# Editing a nanobody against bacteriophage lambda head decoration protein D

Target, protein D: MSKFVETTYTNKKSILKFPDHYVNLTVTVSDAGVTANAEGKKIVPAGTIVGGGFLASESVMAVKKNDAAAEGVLFNDVDVTYGPAPGAAMIHGFVALDKLPEVPTAEAIAALKQITFLK

Starting nanobody: QWQLVESGGGLVQAGGSLRLSCTASGFTISNRVVGWYRQTAGNEREWVAFITSSGYPFYADSVKGRFTISRDNAKNTVYLQMNSLKPEDTAVYYCATNVRPPHPPGDATMYWGQGTPVTVSS

Here is the predicted structure of the unmutated complex.
Amino acid sequence: MSKFVETTYTNKKSILKFPDHYVNLTVTVSDAGVTANAEGKKIVPAGTIVGGGFLASESVMAVKKNDAAAEGVLFNDVDVTYGPAPGAAMIHGFVALDKLPEVPTAEAIAALKQITFLK
Amino acid sequence: QWQLVESGGGLVQAGGSLRLSCTASGFTISNRVVGWYRQTAGNEREWVAFITSSGYPFYADSVKGRFTISRDNAKNTVYLQMNSLKPEDTAVYYCATNVRPPHPPGDATMYWGQGTPVTVSS
């Protein structure tokens, strides 16, 4: 029997409006089109709207899709400096609009039927 | 507390095979994506393969058809079977996964093992 060491997490940068109500899907986040920052790191920030077919197939990596092909909202920052990396995409929940790195398009909001974007 | 340990590296002739292991302690890997990366001398680390929690694999183009990633959740271990090895595969191989349990968002850090060196001679 293993025992987990519990830690208290405080995340002031959370995209959640209601932190007890969400569903995440584990995804592989693609590094395609991601540019390096000043520190040489390629970061896909939390709140990035992602899609590309990963709801229908595990074989599909999540890519930025702020359009009608949107399937989820990236739950945490993902470092893709060395190539694709694991992440989590929220597929259901309540998102604080002021926490997003980019304003969702009308097409993305319409595609994300199980996500409510709130001020 | 969290530890990933790679093993199985060594010296092998071109065309040969090696099986790398990545065993986790202090946490379980059964619900995580686990990846293999490699670093050749004088270059940055590069992605090699991922395996999803359900066992679906992804491969870099340079290793497709030669490498097979697999998992044994009962042993808390991920494997990389490397066949038809080439001198270009010479590198230190690292496994990696998410650093923290998946309660709070916002942690982009990957947890890395210590690496296991692989040398492929001609």
């Amino acid at each position: 029997m293993s025992k987990f060491v519990e830690t208290t997490y405080t995340n002031k940068k959370s995209i959640l409006k209601f932190p007890d109500h969400y569903v995440n899907l584990t995804v592989t986040v693609s590094d395609a089109g991601v540019t390096a920052n000043a520190e040489g790191k390629k970061i896909v920030p939390a709140g990035t709207i992602v899609g590309g077919g990963f709801l229908a197939s595990e074989s599909v990596m999540a890519v930025k899709k702020n359009d009608a092909a949107a399937e989820g909202v990236l739950f945490n920052d993902v470092d893709v400096t060395y190539g694709p990396a694991p992440g989590a995409a929220m597929i259901h929940g309540f998102v604080a609009l002021d926490k997003l790195p980019e304003v969702p398009t009308a097409e993305a909001i319409a595609a994300l039927k199980q996500i409510t974007f709130l001020k | 507390q969290w530890q990933l340990v790679e093993s199985g590296g060594g010296l092998v002739q071109a065309g040969g095979s090696l099986r790398l292991s990545c065993t986790a302690s202090g946490f379980t890997i059964s619900n995580r994506v686990v990846g293999w990366y490699r670093q050749t001398a004088g270059n940055e680390r590069e992605w090699v393969a991922f395996i999803t929690s359900s066992g679906y694999p992804f491969y870099a183009d340079s290793v497709k058809g030669r490498f097979t990633i697999s998992r044994d959740n009962a042993k808390n271990t991920v494997y990389l079977q490397m066949n038809s090895l080439k001198p270009e595969d010479t590198a230190v191989y690292y496994c990696a996964t998410n650093v923290r349990p998946p309660h709070p968002p916002g942690d982009a850090t990957m947890y890395w093992g210590q690496g296991t060196p692989v040398t492929v001679s001609s």

The site on the target combined strand residues, including N24, T26, V27, T28 and P86, with loops bearing L16, Y22, E58, S59, M61, F75, N76, Y82 and P84. Numbering runs sequentially along each chain, without an antibody scheme, and CDR1 to CDR3 are the nanobody's variable loops.

All structures and outcomes here were computed, not measured. Each variant was compared with the parent, the best design up to that point.

## V33I and G106L

The first variant carried V33I in CDR1 and G106L in CDR3. The starting nanobody had no reliable placement, so the old contacts were unknown. Predicted binding was stronger, and this became the parent. I33 lay against target T26, V27, T28 and P86, and L106 against target N11. Added nonpolar surface may have helped, though neither edit was isolated.

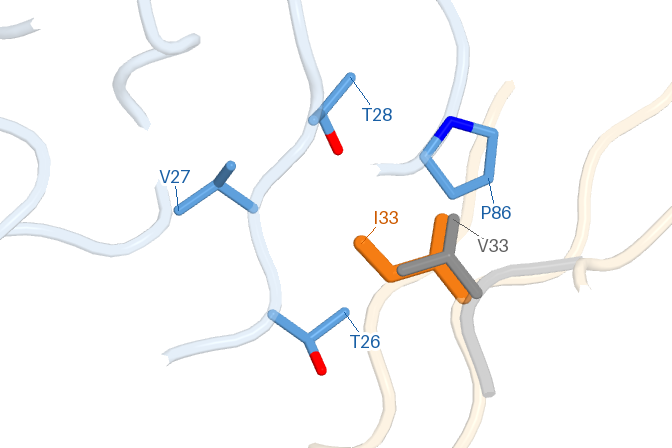
V33I beside target T26, V27, T28 and P86, with the old side chain gray, the new orange and target residues blue. The close-ups each come from a single predicted structure, whose polar contacts are dashed; a bond that most other predictions lack is treated as absent in the text.

## I33V, P101I, L106G and T109E

I33V and L106G undid those edits, alongside P101I and T109E in CDR3. P101 had grazed target T26, while T109 had no lasting partner. The modelled interface deteriorated, and the parent stayed. The placement became uncertain again, leaving no contacts to separate the edits' effects.

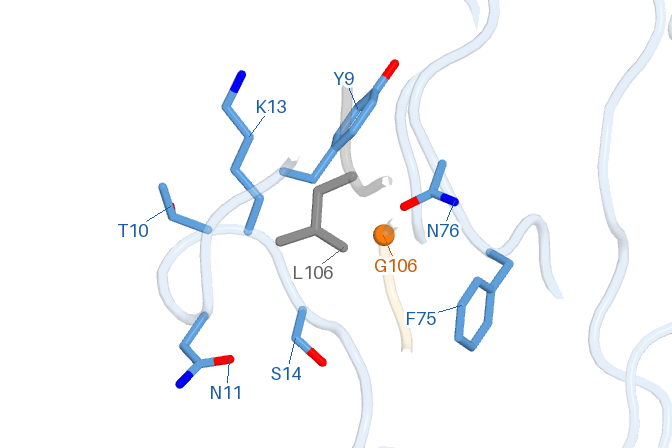
L106G near target Y9, N11 and N76.

## Y111K

Y111K replaced a CDR3 tyrosine that made no consistent target contact. The edit was predicted to destabilize the complex and was dropped. No dependable pose emerged, and the contacts did not explain why. Perhaps the ring supported the nanobody's own loop.

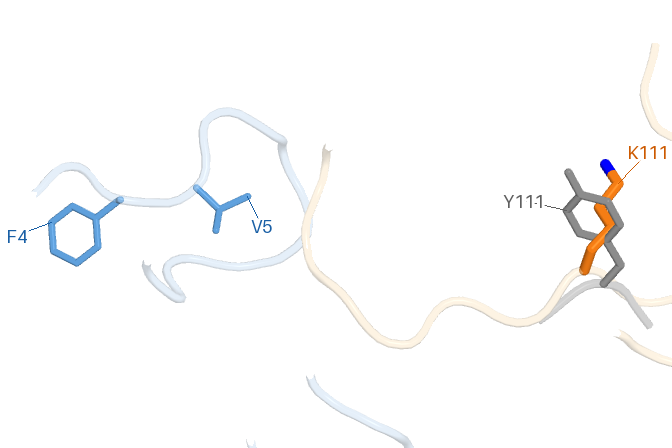
Y111K with target F4 and V5.

## F58L

In CDR2, F58L changed a residue resting on target S59 and M61. The modelled interaction got much stronger, and the edit was kept. L58 still touched target S59, and met M61 in later models. The smaller, nonaromatic side chain may have fitted this loop more easily.

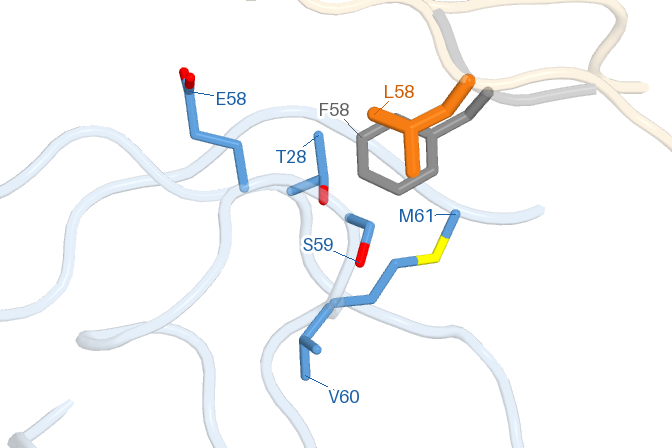
Nanobody F58L beside target E58, S59 and M61.

## I33L, F50L, L106D and M110G

This variant combined I33L, F50L, L106D and M110G. I33 had covered the target's T26–T28 strand and P86, and CDR2's F50 had touched target T28, M61 and P84–P86. In CDR3, L106 had met target T10, K13 and S14, and M110 target P86. Predicted binding was far weaker, so none was retained. The nanobody could not be reliably placed, possibly because several hydrophobic contacts were disturbed together.

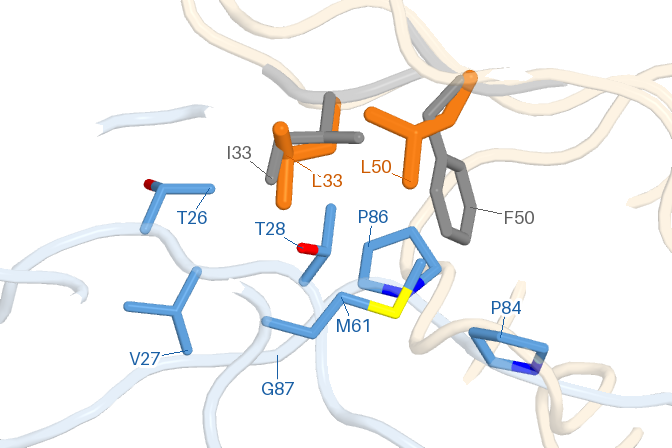
I33L and F50L, laid onto the parent's pose, near target T26, T28, M61 and P86.

## V99K, R100E, P102G and P105E

V99K, R100E, P102G and P105E all lay in CDR3. P105 had brushed target N76; the others had no persistent contacts. The modelled interface improved, giving a new parent. The backbones of G102 and L106 now hydrogen-bonded to target N24 and N76, respectively. E105 skimmed target Y9–N11, while K99 and E100 found no steady partner. Replacing two rigid prolines may have let the loop settle, but no single edit could be credited.

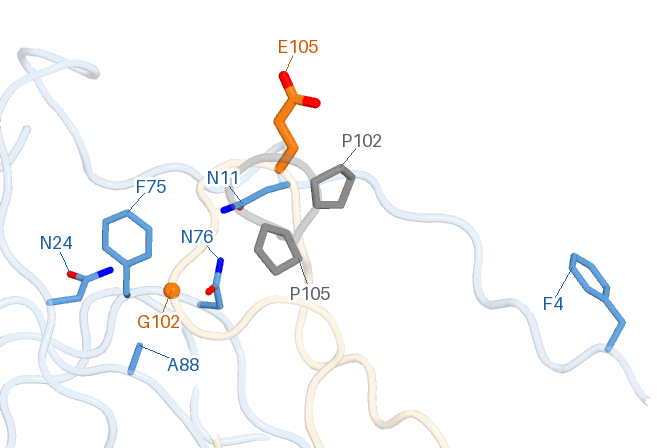
P105E and P102G near target N11, N24 and N76.

## S54R

S54R replaced a CDR2 serine that hydrogen-bonded to target E58. The modelled interaction got weaker, and serine stayed. Arginine formed a salt bridge with target E58, but F50 lost target M61 and nanobody Y56 lost target S59. Accommodating the long side chain probably cost more than the charge pair returned.

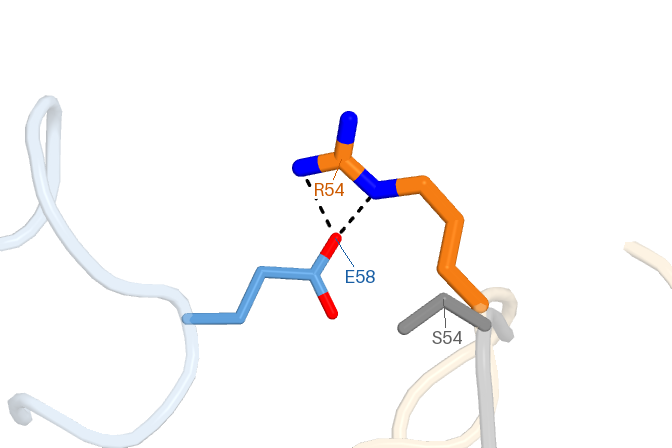
S54R beside target E58.

## I33V and E105P

I33V shortened the residue on the target's strands, and E105P replaced one lightly touching target Y9–N11. The pair was predicted to destabilize the complex greatly and was discarded. V33 kept target T26 and P86 but lost V27 and T28, while P105 grazed target N76. Hydrogen bonds from nanobody N98, G102 and L106 disappeared. Both thinner packing and a stiffer loop could have contributed.

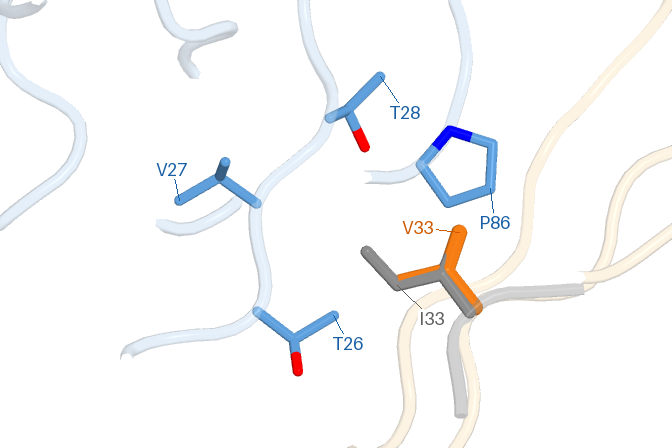
I33V against target T26, V27, T28 and P86.

## H103L and Y111I

H103L and Y111I changed CDR3, where H103's backbone bonded to target N76 and Y111 lacked a regular partner. Predicted binding was essentially unchanged, so the parent remained. L103 kept the bond, which plausibly needed no particular side chain, and I111 stayed unengaged. Unlike lysine earlier, isoleucine may have preserved useful hydrophobic character at 111, although the parents differed.

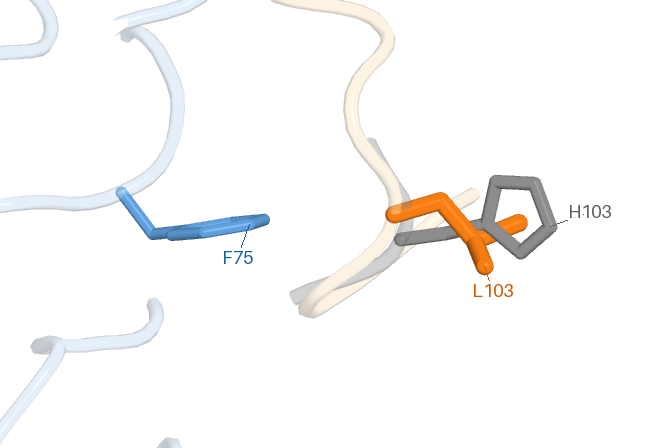
H103L beside target F75.

## I33M and H103L

Next, H103L was paired with I33M, at the residue covering target T26–T28 and P86. The modelled interface deteriorated sharply, and neither edit was kept. M33 reached only target T26 and P86, L103 lost its bond to target N76, and F50 and L58 both left target M61. Since H103L had been tolerated before, the unbranched, flexible methionine was the likelier cause.

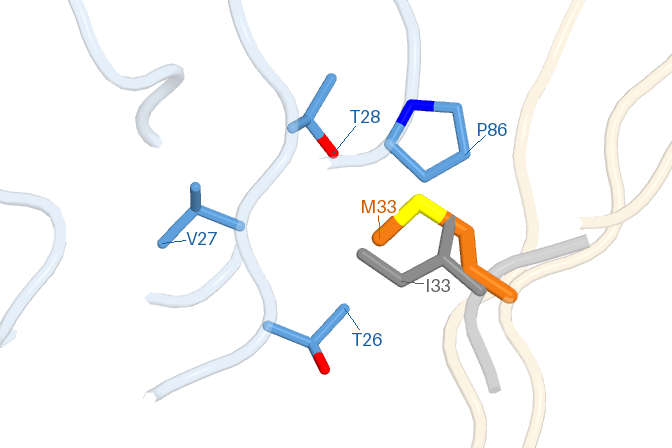
I33M against target T26, V27, T28 and P86.

## M110Y

M110Y replaced the CDR3 methionine lying on target P86. Predicted binding became much weaker, and the parent stood. Y110 still touched that proline, but F50 and L58 lost target M61. The bulky ring may have shifted the nanobody enough to loosen CDR2.

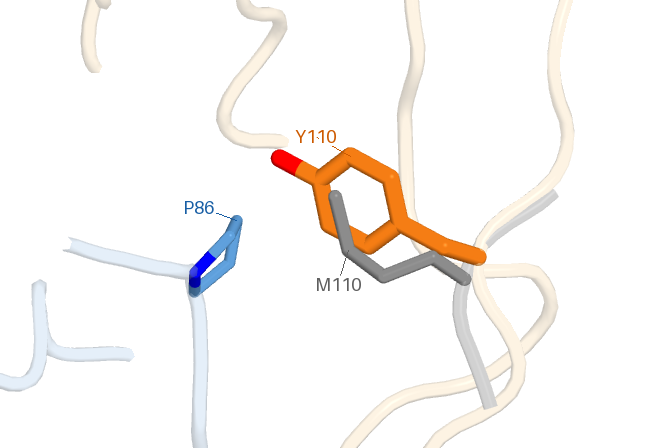
M110Y beside target P86.

## I33L

I33L alone moved the branch point of the side chain contacting target T26–T28 and P86. The modelled interaction weakened, so isoleucine was retained. L33 held only target P86, and F50 lost target M61. Because the two side chains are isomers, shape apparently mattered beyond size or hydrophobicity.

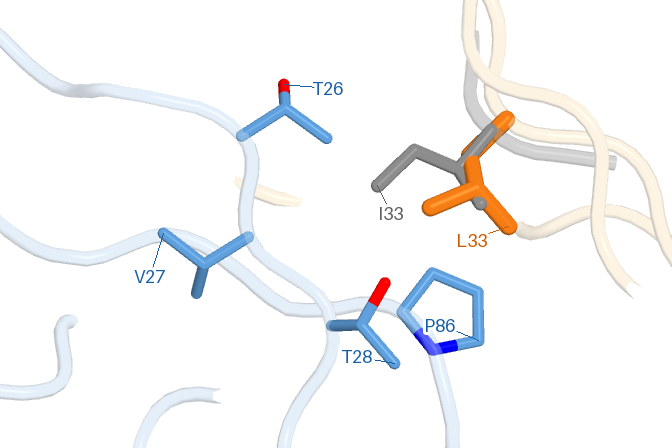
I33L against target T26, V27, T28 and P86.

## L106G

L106G removed a side chain touching target Y9, from a residue whose backbone bonded to target N76. It was predicted to stabilize the complex and was carried forward. G106 kept the bond, G102's backbone gained one to target N76, and nanobody P104 reached target L16. Glycine's freedom probably let CDR3 sit closer. This also suggested that V33I drove the first variant's gain, though in a different background.

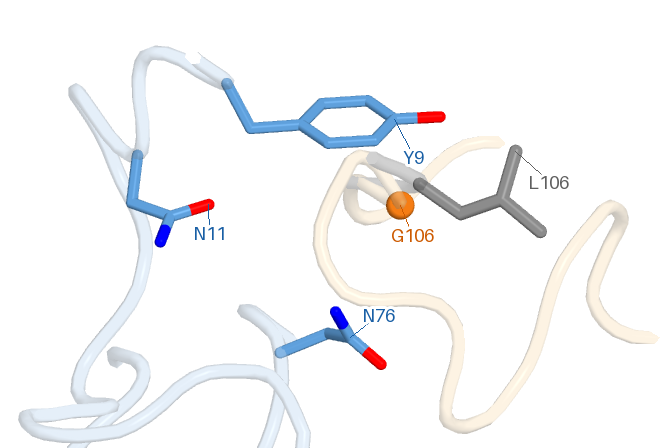
L106G near target Y9, N11 and N76.

## I33V, L58F, N98A and P104S

I33V and L58F restored starting residues at the target's strands and S59/M61 loop, joined by N98A and P104S in CDR3. N98 had hydrogen-bonded to the backbone of target P86, and P104 had nestled against target L16, Y22 and F75. The modelled interaction got far weaker, and the parent was kept. No trustworthy pose remained, so the loss could not be apportioned.

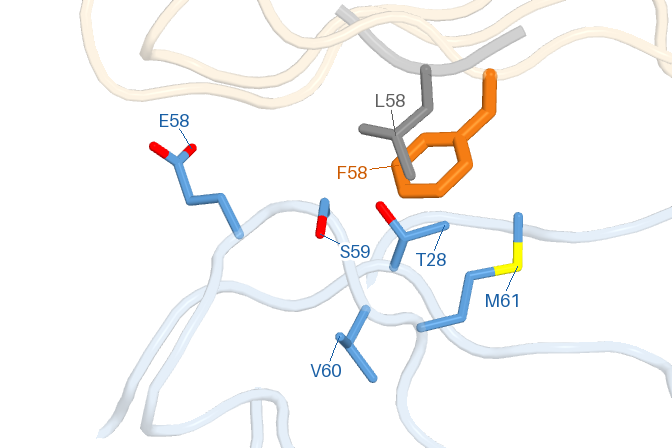
Nanobody L58F beside target E58, S59 and M61.

## G102H and E105L

G102H replaced the glycine bonded to target N24 and N76, and E105L a residue just reaching target Y9. The modelled interface was about as good as before, leaving the parent in place. H102 hydrogen-bonded to target N24 and T26 and touched A88, while L105 brushed target N11, K12 and S14. Target N76 gained a bond with P101 but lost those with nanobody residues 102 and 106. Gains and losses seemingly cancelled.

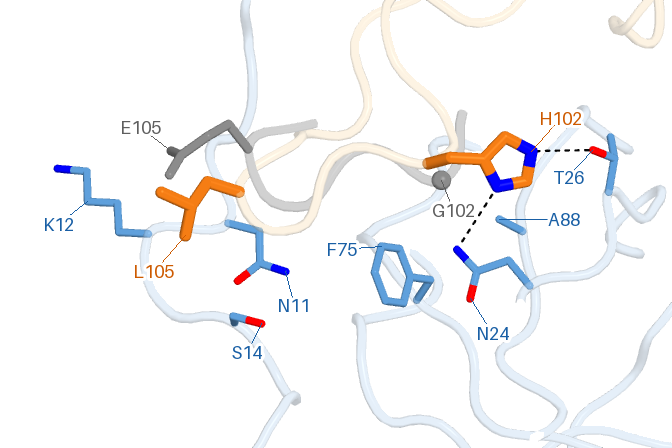
G102H and E105L near target N11, S14, N24, T26 and A88.

## I33T

I33T put a smaller, polar residue where isoleucine covered target T26–T28 and P86. Predicted binding was weaker, and the edit was set aside. T33 retained only target P86, while F50 and L58 lost target M61. Sharing isoleucine's beta branch was apparently insufficient without its nonpolar reach.

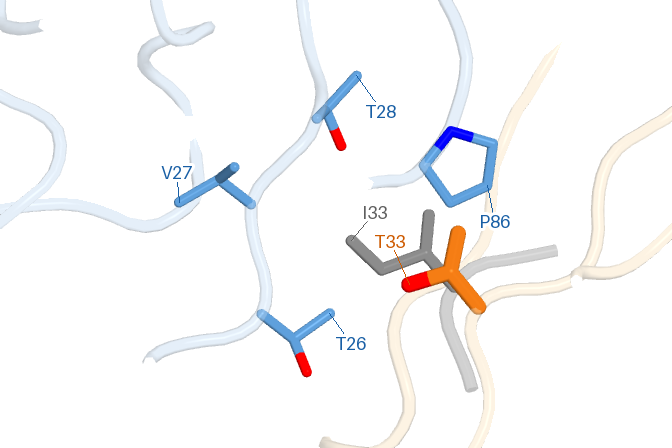
I33T against target T26, V27, T28 and P86.

## What this target wants from a binder

The best design was the variant made by L106G alone: QWQLVESGGGLVQAGGSLRLSCTASGFTISNRIVGWYRQTAGNEREWVAFITSSGYPLYADSVKGRFTISRDNAKNTVYLQMNSLKPEDTAVYYCATNKEPGHPEGDATMYWGQGTPVTVSS

It differed from the start by V33I, F58L, V99K, R100E, P102G and P105E, with far stronger predicted binding and a confidently modelled interface.

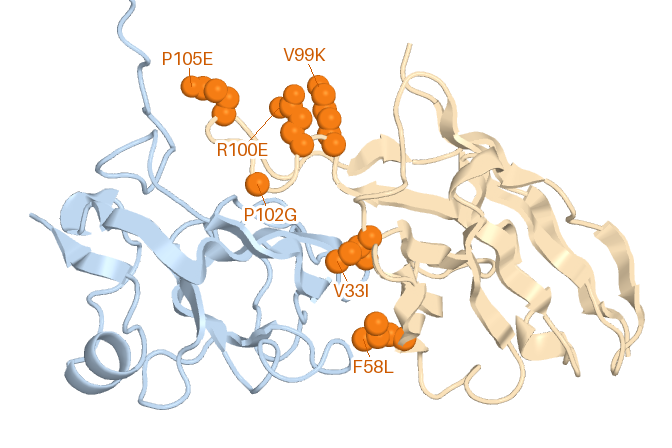
The final complex, with the target pale blue, the nanobody pale orange and side chains differing from the start as orange spheres.

The predictions favored a closely fitted hydrophobic center around target T26–T28 and P86, with isoleucine at nanobody position 33 and methionine over tyrosine at 110. Nanobody F50 and N98 shared this patch, and P104 covered target L16, Y22 and F75, but none was edited alone. Framework Y37, R45, W47 and W112 contacted the target's Y82–P84 loop and went untested.

In CDR2, the predictions preferred leucine to phenylalanine at 58 and a small hydrogen-bonding serine to arginine at 54. In CDR3, they favored backbone hydrogen bonds to target N24 and N76, with glycine over leucine at 106, and tolerated some variety at 102, 103 and 105.

They argued against reshaping I33, placing lysine at 111, or adding bulk at 54 or 110. Several variants with weaker predicted binding lost F50's contact with target M61, so an attractive new contact had to be weighed against packing lost elsewhere.